Student: The target is an HTH HARE-type domain-containing protein from Bradyrhizobium, possibly just one domain of it. The binder is an antibody Fv, numbered sequentially along each chain.

Target sequence: MEAVLEVLNHKPNGMTALEILDEINAKYFGGTIVRTSLSPQLSRLKNRDGKLELRGDRWYRLPEEPELFSDRRL

Starting design: VH: QVQLQQSGSEMARPGASVKLPCKASGDVKYIYVLHWVKQRHGHGPEWIGNIALYNDNTNYAEKFKNKVTLTVDRSSRTVYMHLSRLTSEDSAVYYCTRSKDDPILAYWGQGTSLTVSS VL: DILMTQTPLSLPVSLGDQASISCRSSQNLVDIDGNNFVEWYLQRPGQSPKLLIYKASNRASGVPDRFSGSGSGTDFTLKISRVEAEDLGIYYCFQAFELPLTFGGGTKLEIK

Computed backbone of the complex, before any changes:
């Protein structure tokens, strides 16, 4: 289970990278994750996996969707 | 099994443009991203780029940024790869591929063989 | 760009032999969740590549258990415990750690 996806669940206003870092460290990694390790993960989730979106400085989890070819307005 | 339907062969002249389709059929509900891969005869595959189907986010390998454009036609469930200013170096098989959960290139189309000749 | 270096380039075998193919990446491929983002593919003549292994060691659905993947960080190995005729072809490793996604140069598994 991807820690980043979990902390972004049910976050309608998204999270900054720093907020994500603080929460994954608190919940999953005990303070061991640094920002330079997190940034590649965010990029993969956005650009490789199509599961995140960046709006300004805030990251959003995209809907878990069975119908990805449907026309959608966000 | 999910199917990615590609045209079998395409022919084009140097300098022209071509639009290669990848139509998704079967259980298409979970396709987040489609990737494209080029393979010249006798060579290994090269990743070209991808397109995210929810928001049209596109990414390209640097060597293809001025050659390739990816688009989605949601009504026909088809991603198109547009190739411009064709040369003989563009002659290759082009695959579309998609992930399934964890594997990134889990399902492959059968490929489109593009021949660019005078 | 991450370079994926495969050895050997050609691997002649007899049917029933064990085969071992190496892939080395120019960067560490481990993410924050501990996943090694390496995949292995087999391409038979005239066919599209077929996924064998993902996340370095997980067999894809329908892949026989004679195929195994291992390794961590920068060094990865695909092993075939007993080569069968349908296993012949070109094997590619592939990194899914960062864009652009990249393949190794290939290893041709062929009969002696």
């Amino acid at each position: 289970m991807e820690a980043v996806l979990e902390v972004l669940n049910h976050k309608p206003n998204g999270m900054t990278a720093l907020e994500i870092l603080d929460e994954i460290n608190a919940k999953y990694f005990g303070g061991t994750i640094v920002r330079t390790s997190l940034s590649p993960q965010l990029s993969r989730l956005k650009n490789r996996d199509g599961k995140l979106e960046l709006r300004g400085d805030r990251w959003y989890r995209l809907p878990e969707e069975p119908e990805l070819f449907s026309d959608r307005r966000l | 099994q999910v199917q990615l339907q590609q045209s079998g062969s395409e022919m084009a002249r140097p300098g022209a443009s071509v639009k290669l389709p990848c139509k998704a059929s079967g259980d298409v509900k979970y396709i987040y991203v489609l990737h494209w891969v080029k393979q010249r005869h006798g060579h290994g595959p090269e990743w070209i780029g991808n397109i995210a189907l929810y928001n049209d986010n596109t990414n390209y390998a640097e060597k293809f940024k001025n050659k390739v454009t990816l688009t989605v036609d949601r009504s026909s469930r088809t991603v198109y790869m547009h190739l411009s200013r064709l040369t003989s170096e563009d002659s290759a098989v082009y695959y579309c591929t998609r992930s399934k959960d964890d594997p990134i290139l889990a399902y492959w189309g059968q490929g489109t063989s593009l021949t660019v000749s005078s | 760009d991450i370079l994926m270096t495969q050895t050997p380039l050609s691997l002649p075998v007899s049917l029933g032999d064990q085969a071992s193919i190496s892939c080395r990446s120019s960067q560490n491929l481990v993410d924050i969740d501990g996943n090694n983002f390496v995949e292995w593919y087999l391409q038979r003549p005239g066919q599209s590549p077929k996924l064998l292994i993902y996340k370095a060691s997980n067999r894809a659905s329908g892949v026989p258990d004679r195929f195994s993947g291992s390794g961590s960080g920068t060094d990865f190995t695909l092993k075939i415990s007993r080569v069968e005729a349908e296993d012949l072809g070109i094997y590619y490793c592939f990194q899914a750690f960062e864009l652009p996604l990249t393949f190794g140069g290939g290893t041709k598994l062929e009969i002696k």

Where does it sit?

Tutor: The heavy chain meets the target's helical Asn47 and Arg48, strand residue Glu53, and a loop including Leu62 to Phe69. The light chain reaches Gln41, Arg44, Asn47 and Arg48, and approaches the N-terminus. All structures and binding effects here are computed, not measured.

Student: Light-chain Ile32, in CDR-L1, rests against the target's Ile33, Ser37 and Gln41. What does I32G do?

Tutor: It is predicted to be harmless, but no improvement, so the start remains the running best. Glycine only grazes Gln41. Among other shifts, light-chain Asp31 gains a salt bridge to the target's Arg44, which may offset the lost packing.

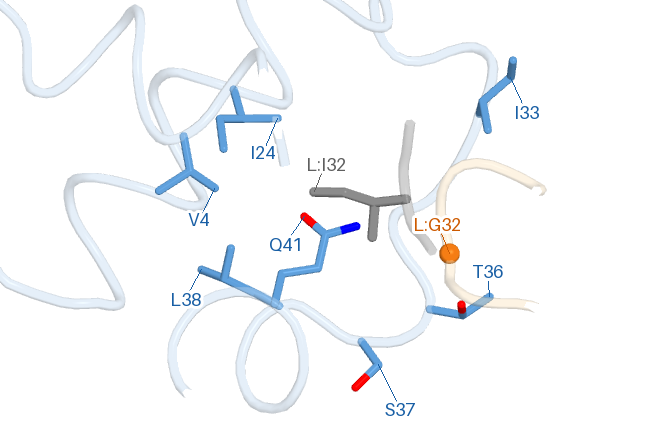
Light-chain I32G near target Ile33, Ser37 and Gln41, with the old side chain gray, the new residue orange and the target blue. Only one of the repeated predictions is pictured each time, with dashes for its possible hydrogen bonds; the discussion ignores those that don't recur across predictions.

Student: Heavy-chain Leu53, in CDR-H2, packs against the target's Phe69. And L53I?

Tutor: Predicted affinity rises, and this candidate becomes the running best. Isoleucine touches both Leu68 and Phe69. It is just as hydrophobic but branches nearer the backbone, a shape that probably suits this nonpolar pair better.

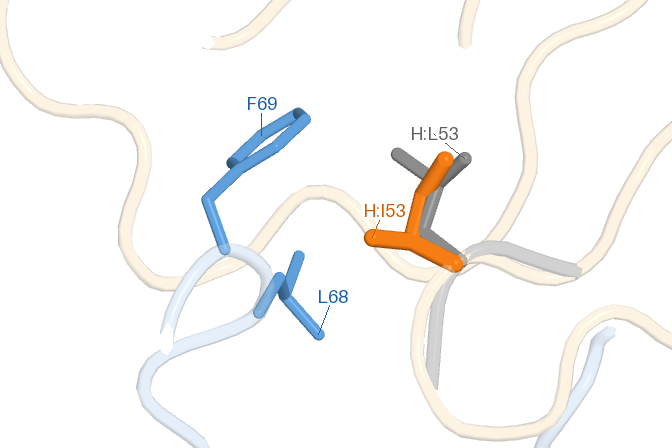
Heavy-chain L53I with target Leu68 and Phe69.

Student: Light-chain Asp31, in CDR-L1, touches and hydrogen-bonds to the target's Gln41. How does D31Y fare?

Tutor: It is predicted to be harmful, so it is dropped. Tyrosine keeps that bond and adds packing on Met1 and Arg44. However, light-chain Asp33 loses its own bond to Gln41, and heavy-chain Tyr30 stops packing on the target's Glu65. The bulky ring may disturb how the antibody sits.

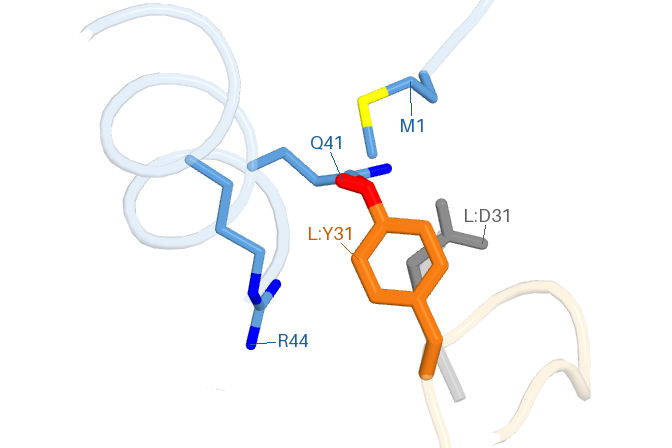
Light-chain D31Y with target Met1, Gln41 and Arg44.

Student: In the same loop, Asp33 hydrogen-bonds to the target's Gln41 and Ala3 backbone, close to the like-charged Glu2. What about D33F?

Tutor: Predicted affinity is about the same, and the running best stands. Phenylalanine lies against Ala3, Phe29 and Gln41. Adding packing and removing repulsion seem only to repay the lost hydrogen bonds.

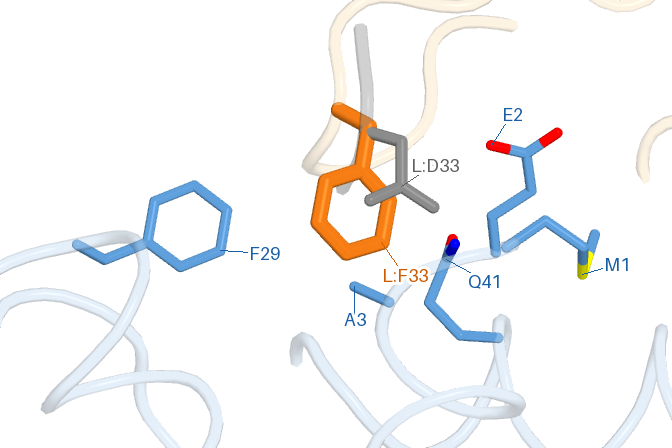
Light-chain D33F with target Glu2, Ala3, Phe29 and Gln41.

Student: Heavy-chain Ile31, in CDR-H1, leans on the target's Phe69. What follows from I31Y?

Tutor: The mutation is predicted to be harmless, and it is not kept. Tyrosine covers Leu68 as well as Phe69, while heavy-chain Tyr30 loses its packing on the target's Glu65, perhaps an even trade.

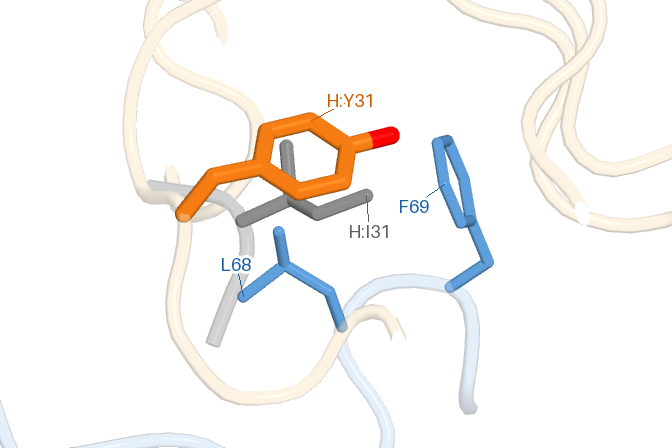
Heavy-chain I31Y with target Leu68 and Phe69.

Student: Heavy-chain Lys29, also in CDR-H1, only brushes the target's Pro66 and Leu68. And K29L?

Tutor: Predicted affinity holds steady, so lysine stays. Leucine settles against Pro66, but that small nonpolar contact apparently adds little.

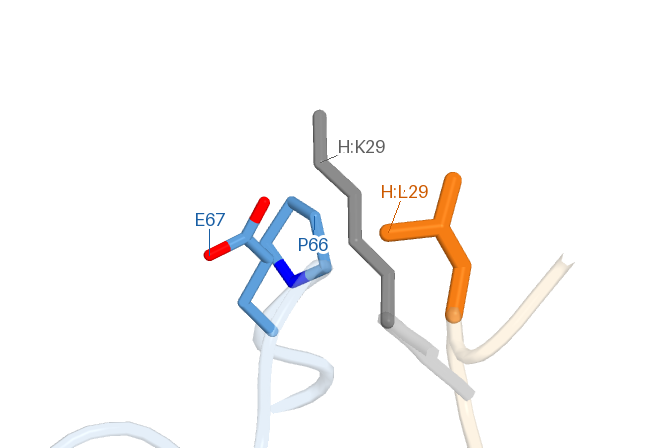
Heavy-chain K29L with target Pro66 and Glu67.

Student: Heavy-chain Asn55, in CDR-H2, hydrogen-bonds to the target's Glu53. What happens with N55W?

Tutor: Predicted affinity falls sharply, and the candidate is rejected. The model finds no reliable arrangement, so the new contacts are unknown. Plausibly, the large ring cannot fit where the small amide reaches Glu53.

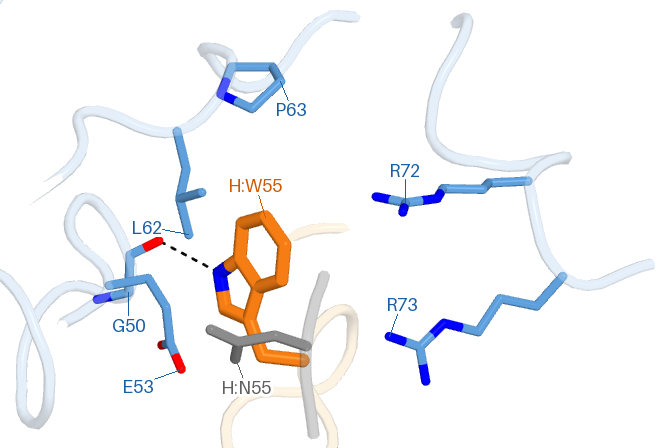
Heavy-chain N55W with target Glu53, Leu62, Pro63 and Arg73.

Student: Heavy-chain Tyr30, in CDR-H1, packs against and hydrogen-bonds to the target's Glu65. How about Y30H?

Tutor: It is predicted to be harmless, leaving the running best in place. Histidine still lies on Glu65 and bonds to the Glu64 backbone instead, so one polar ring seems to substitute for another.

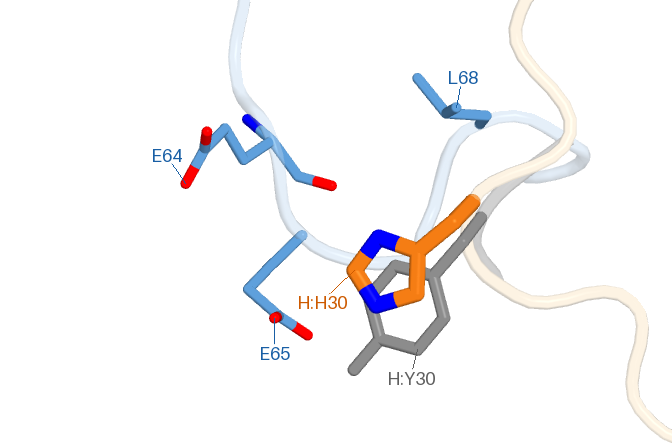
Heavy-chain Y30H with target Glu64 and Glu65.

Student: Heavy-chain Asn57, in CDR-H2, hydrogen-bonds to the target's Asn47. What does N57D do?

Tutor: Predicted affinity is lower, so asparagine stays. Aspartate gives up Asn47 for a salt bridge with Lys46. Unlike an amide, it cannot donate a side-chain hydrogen bond, and its charge is costly to strip of water, so the new pairing may not cover the loss.

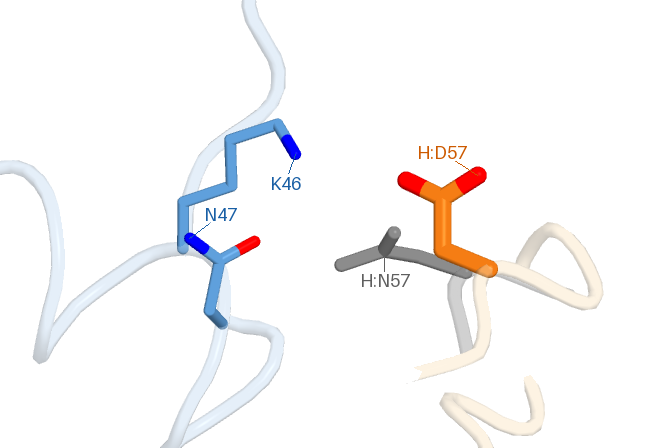
Heavy-chain N57D with target Lys46 and Asn47.

Student: Back to heavy-chain Ile31, which rests on the target's Phe69. What about I31R?

Tutor: Predicted affinity barely changes, and isoleucine is retained. The pose shifts, with arginine forming a salt bridge to Glu64 and a hydrogen bond to the Leu62 backbone. Those gains may be cancelled by the nearby positive Lys51 and Arg61, and by heavy-chain Ile53 and Arg77 leaving Phe69.

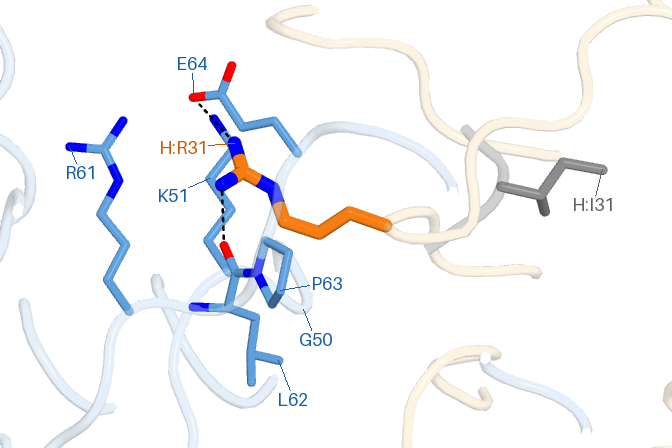
Heavy-chain I31R with target Lys51, Arg61, Leu62 and Glu64, the old binder laid onto the new pose.

Student: Light-chain Phe97, in CDR-L3, packs on the target's Arg44 and hydrogen-bonds to it through its own backbone. And F97Y?

Tutor: It is predicted to be harmless, and is not carried forward. Tyrosine keeps both interactions, which presumably need only the shared ring and backbone.

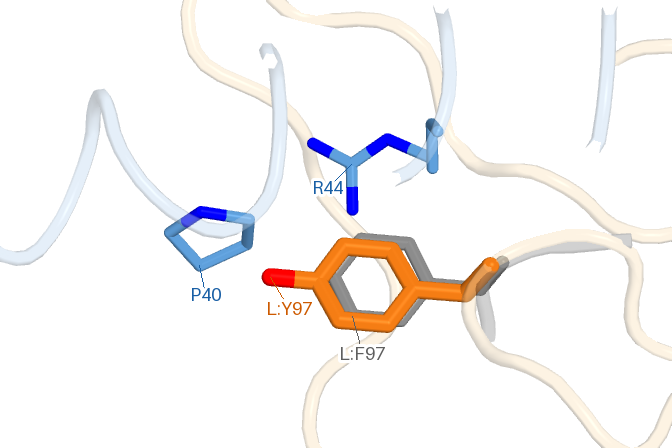
Light-chain F97Y with target Pro40 and Arg44.

Student: Heavy-chain Tyr32, in CDR-H1, skims the target's Asp49, Gly50, Pro63, Glu64 and Leu68. How does Y32D fare?

Tutor: Predicted affinity is essentially unchanged, so tyrosine remains. Aspartate forms a salt bridge with Lys51, though the acidic surroundings may blunt the benefit.

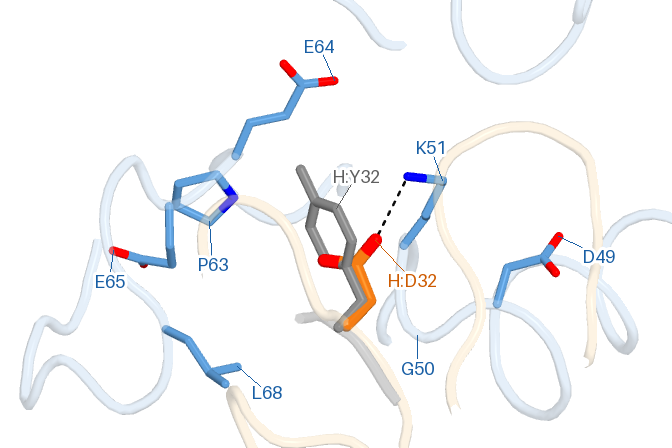
Heavy-chain Y32D with target Asp49, Lys51 and Glu64.

Student: Heavy-chain Lys29 still just grazes the target's Pro66 and Leu68. What about K29R?

Tutor: This mutation is predicted to be harmless, and the running best stands. Arginine makes no lasting contact. With lysine, leucine and arginine performing alike, the position probably contributes little.

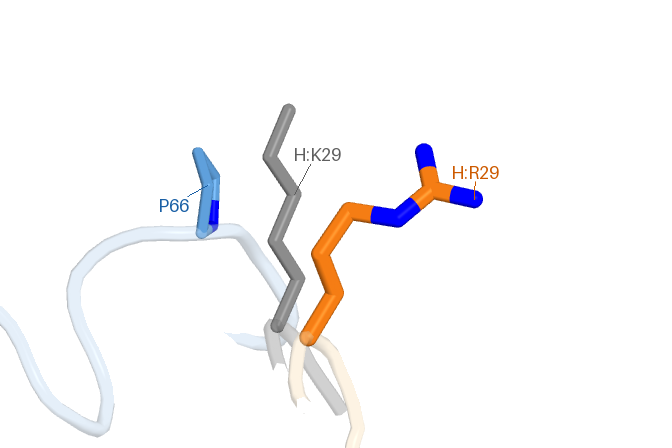
Heavy-chain K29R with target Pro66.

Student: Light-chain Asp33 sits near the target's Glu2, bonded to Gln41 and the Ala3 backbone. What does D33Y do?

Tutor: It is predicted to be helpful, and joins L53I in the running best. Tyrosine packs on Glu2, Ala3 and Phe29, and hydrogen-bonds to Glu2 and the Ala3 backbone. Phenylalanine also removes the charge and supplies a ring without a gain, so the hydroxyl likely makes the difference. Light-chain Asp31 loses its contacts with the target's Gln41, apparently an affordable loss.

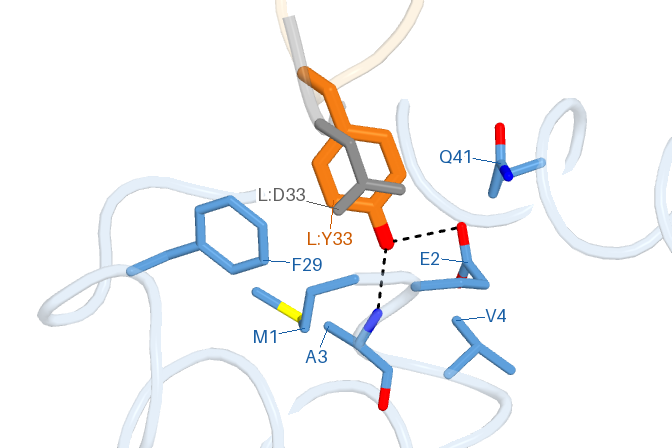
Light-chain D33Y with target Glu2, Ala3, Phe29 and Gln41.

Student: Heavy-chain Ala52, in CDR-H2, makes only glancing contact with the target's Gly50. And A52G?

Tutor: Predicted affinity stays level, and alanine is kept. Glycine has no consistent contact, suggesting that the methyl group does little.

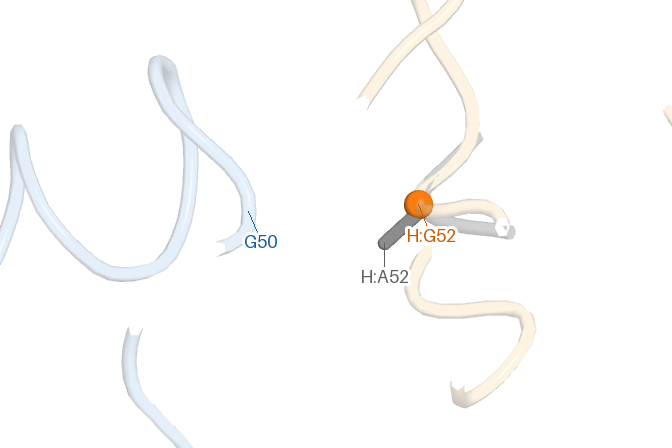
Heavy-chain A52G with target Gly50.

Student: Heavy-chain Val28, in CDR-H1, packs against the target's Phe69. What happens with V28T?

Tutor: It is predicted to be harmless, and is not adopted. Threonine hydrogen-bonds to Glu67 instead, seemingly exchanging a nonpolar contact for a polar one of similar worth.

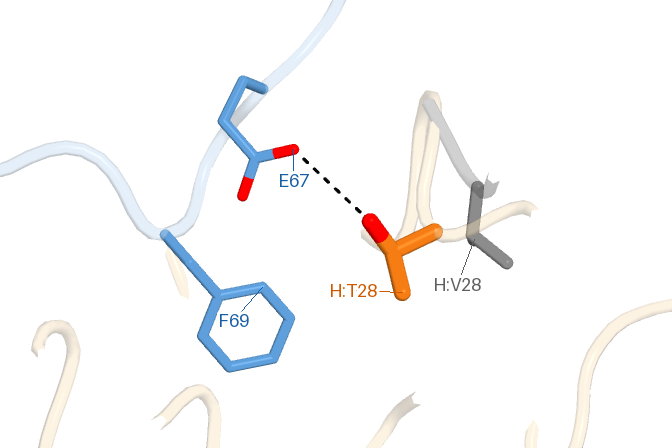
Heavy-chain V28T with target Glu67 and Phe69.

Student: Which design is best overall?

Tutor: The one with heavy-chain L53I and light-chain D33Y. Its predicted affinity is far higher than the start's, and its interface is confidently modelled. There, heavy-chain Ile53 packs on the target's Leu68, while heavy-chain Ala24, Val28, Ile31 and Arg77 surround Phe69.

Final design: VH: QVQLQQSGSEMARPGASVKLPCKASGDVKYIYVLHWVKQRHGHGPEWIGNIAIYNDNTNYAEKFKNKVTLTVDRSSRTVYMHLSRLTSEDSAVYYCTRSKDDPILAYWGQGTSLTVSS VL: DILMTQTPLSLPVSLGDQASISCRSSQNLVDIYGNNFVEWYLQRPGQSPKLLIYKASNRASGVPDRFSGSGSGTDFTLKISRVEAEDLGIYYCFQAFELPLTFGGGTKLEIK

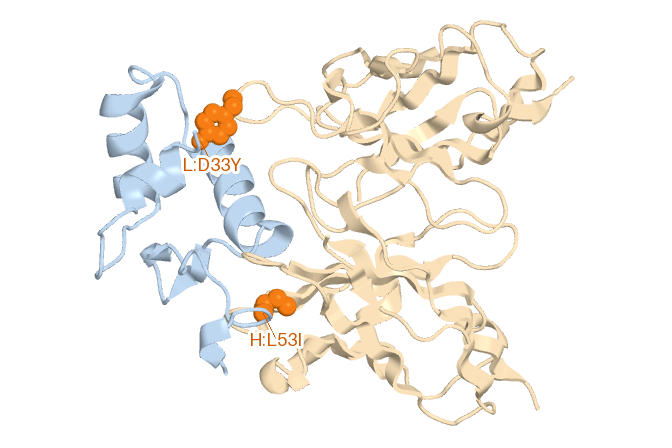
The whole final complex, with the target pale blue, the binder pale orange and the side chains that differ from the start as orange spheres.

Student: So what does this target want from a binder?

Tutor: The predictions favor two well-fitted patches flanking a polar centre. The target's Leu68 and Phe69 suit nonpolar packing, with isoleucine preferred over leucine at heavy-chain 53. Its Glu2, Ala3 and Phe29 suit a ring that can also hydrogen-bond, namely tyrosine at light-chain 33.

Between them, the predictions favor small neutral amides, heavy-chain Asn55 facing the target's Glu53 and Asn57 facing its Asn47. Heavy-chain Asn50 and Asn59 also bond to the Asn47 backbone, and light-chain Ala96 holds the target's Arg48, though these go untested. Either phenylalanine or tyrosine serves at light-chain 97, against Arg44.

Heavy-chain 28 to 32 and 52, and light-chain 32, tolerate the mutations tried without gaining from them. The predictions argue against tryptophan at heavy-chain 55, aspartate at heavy-chain 57 and tyrosine at light-chain 31, and against assuming that an extra contact or salt bridge improves a design.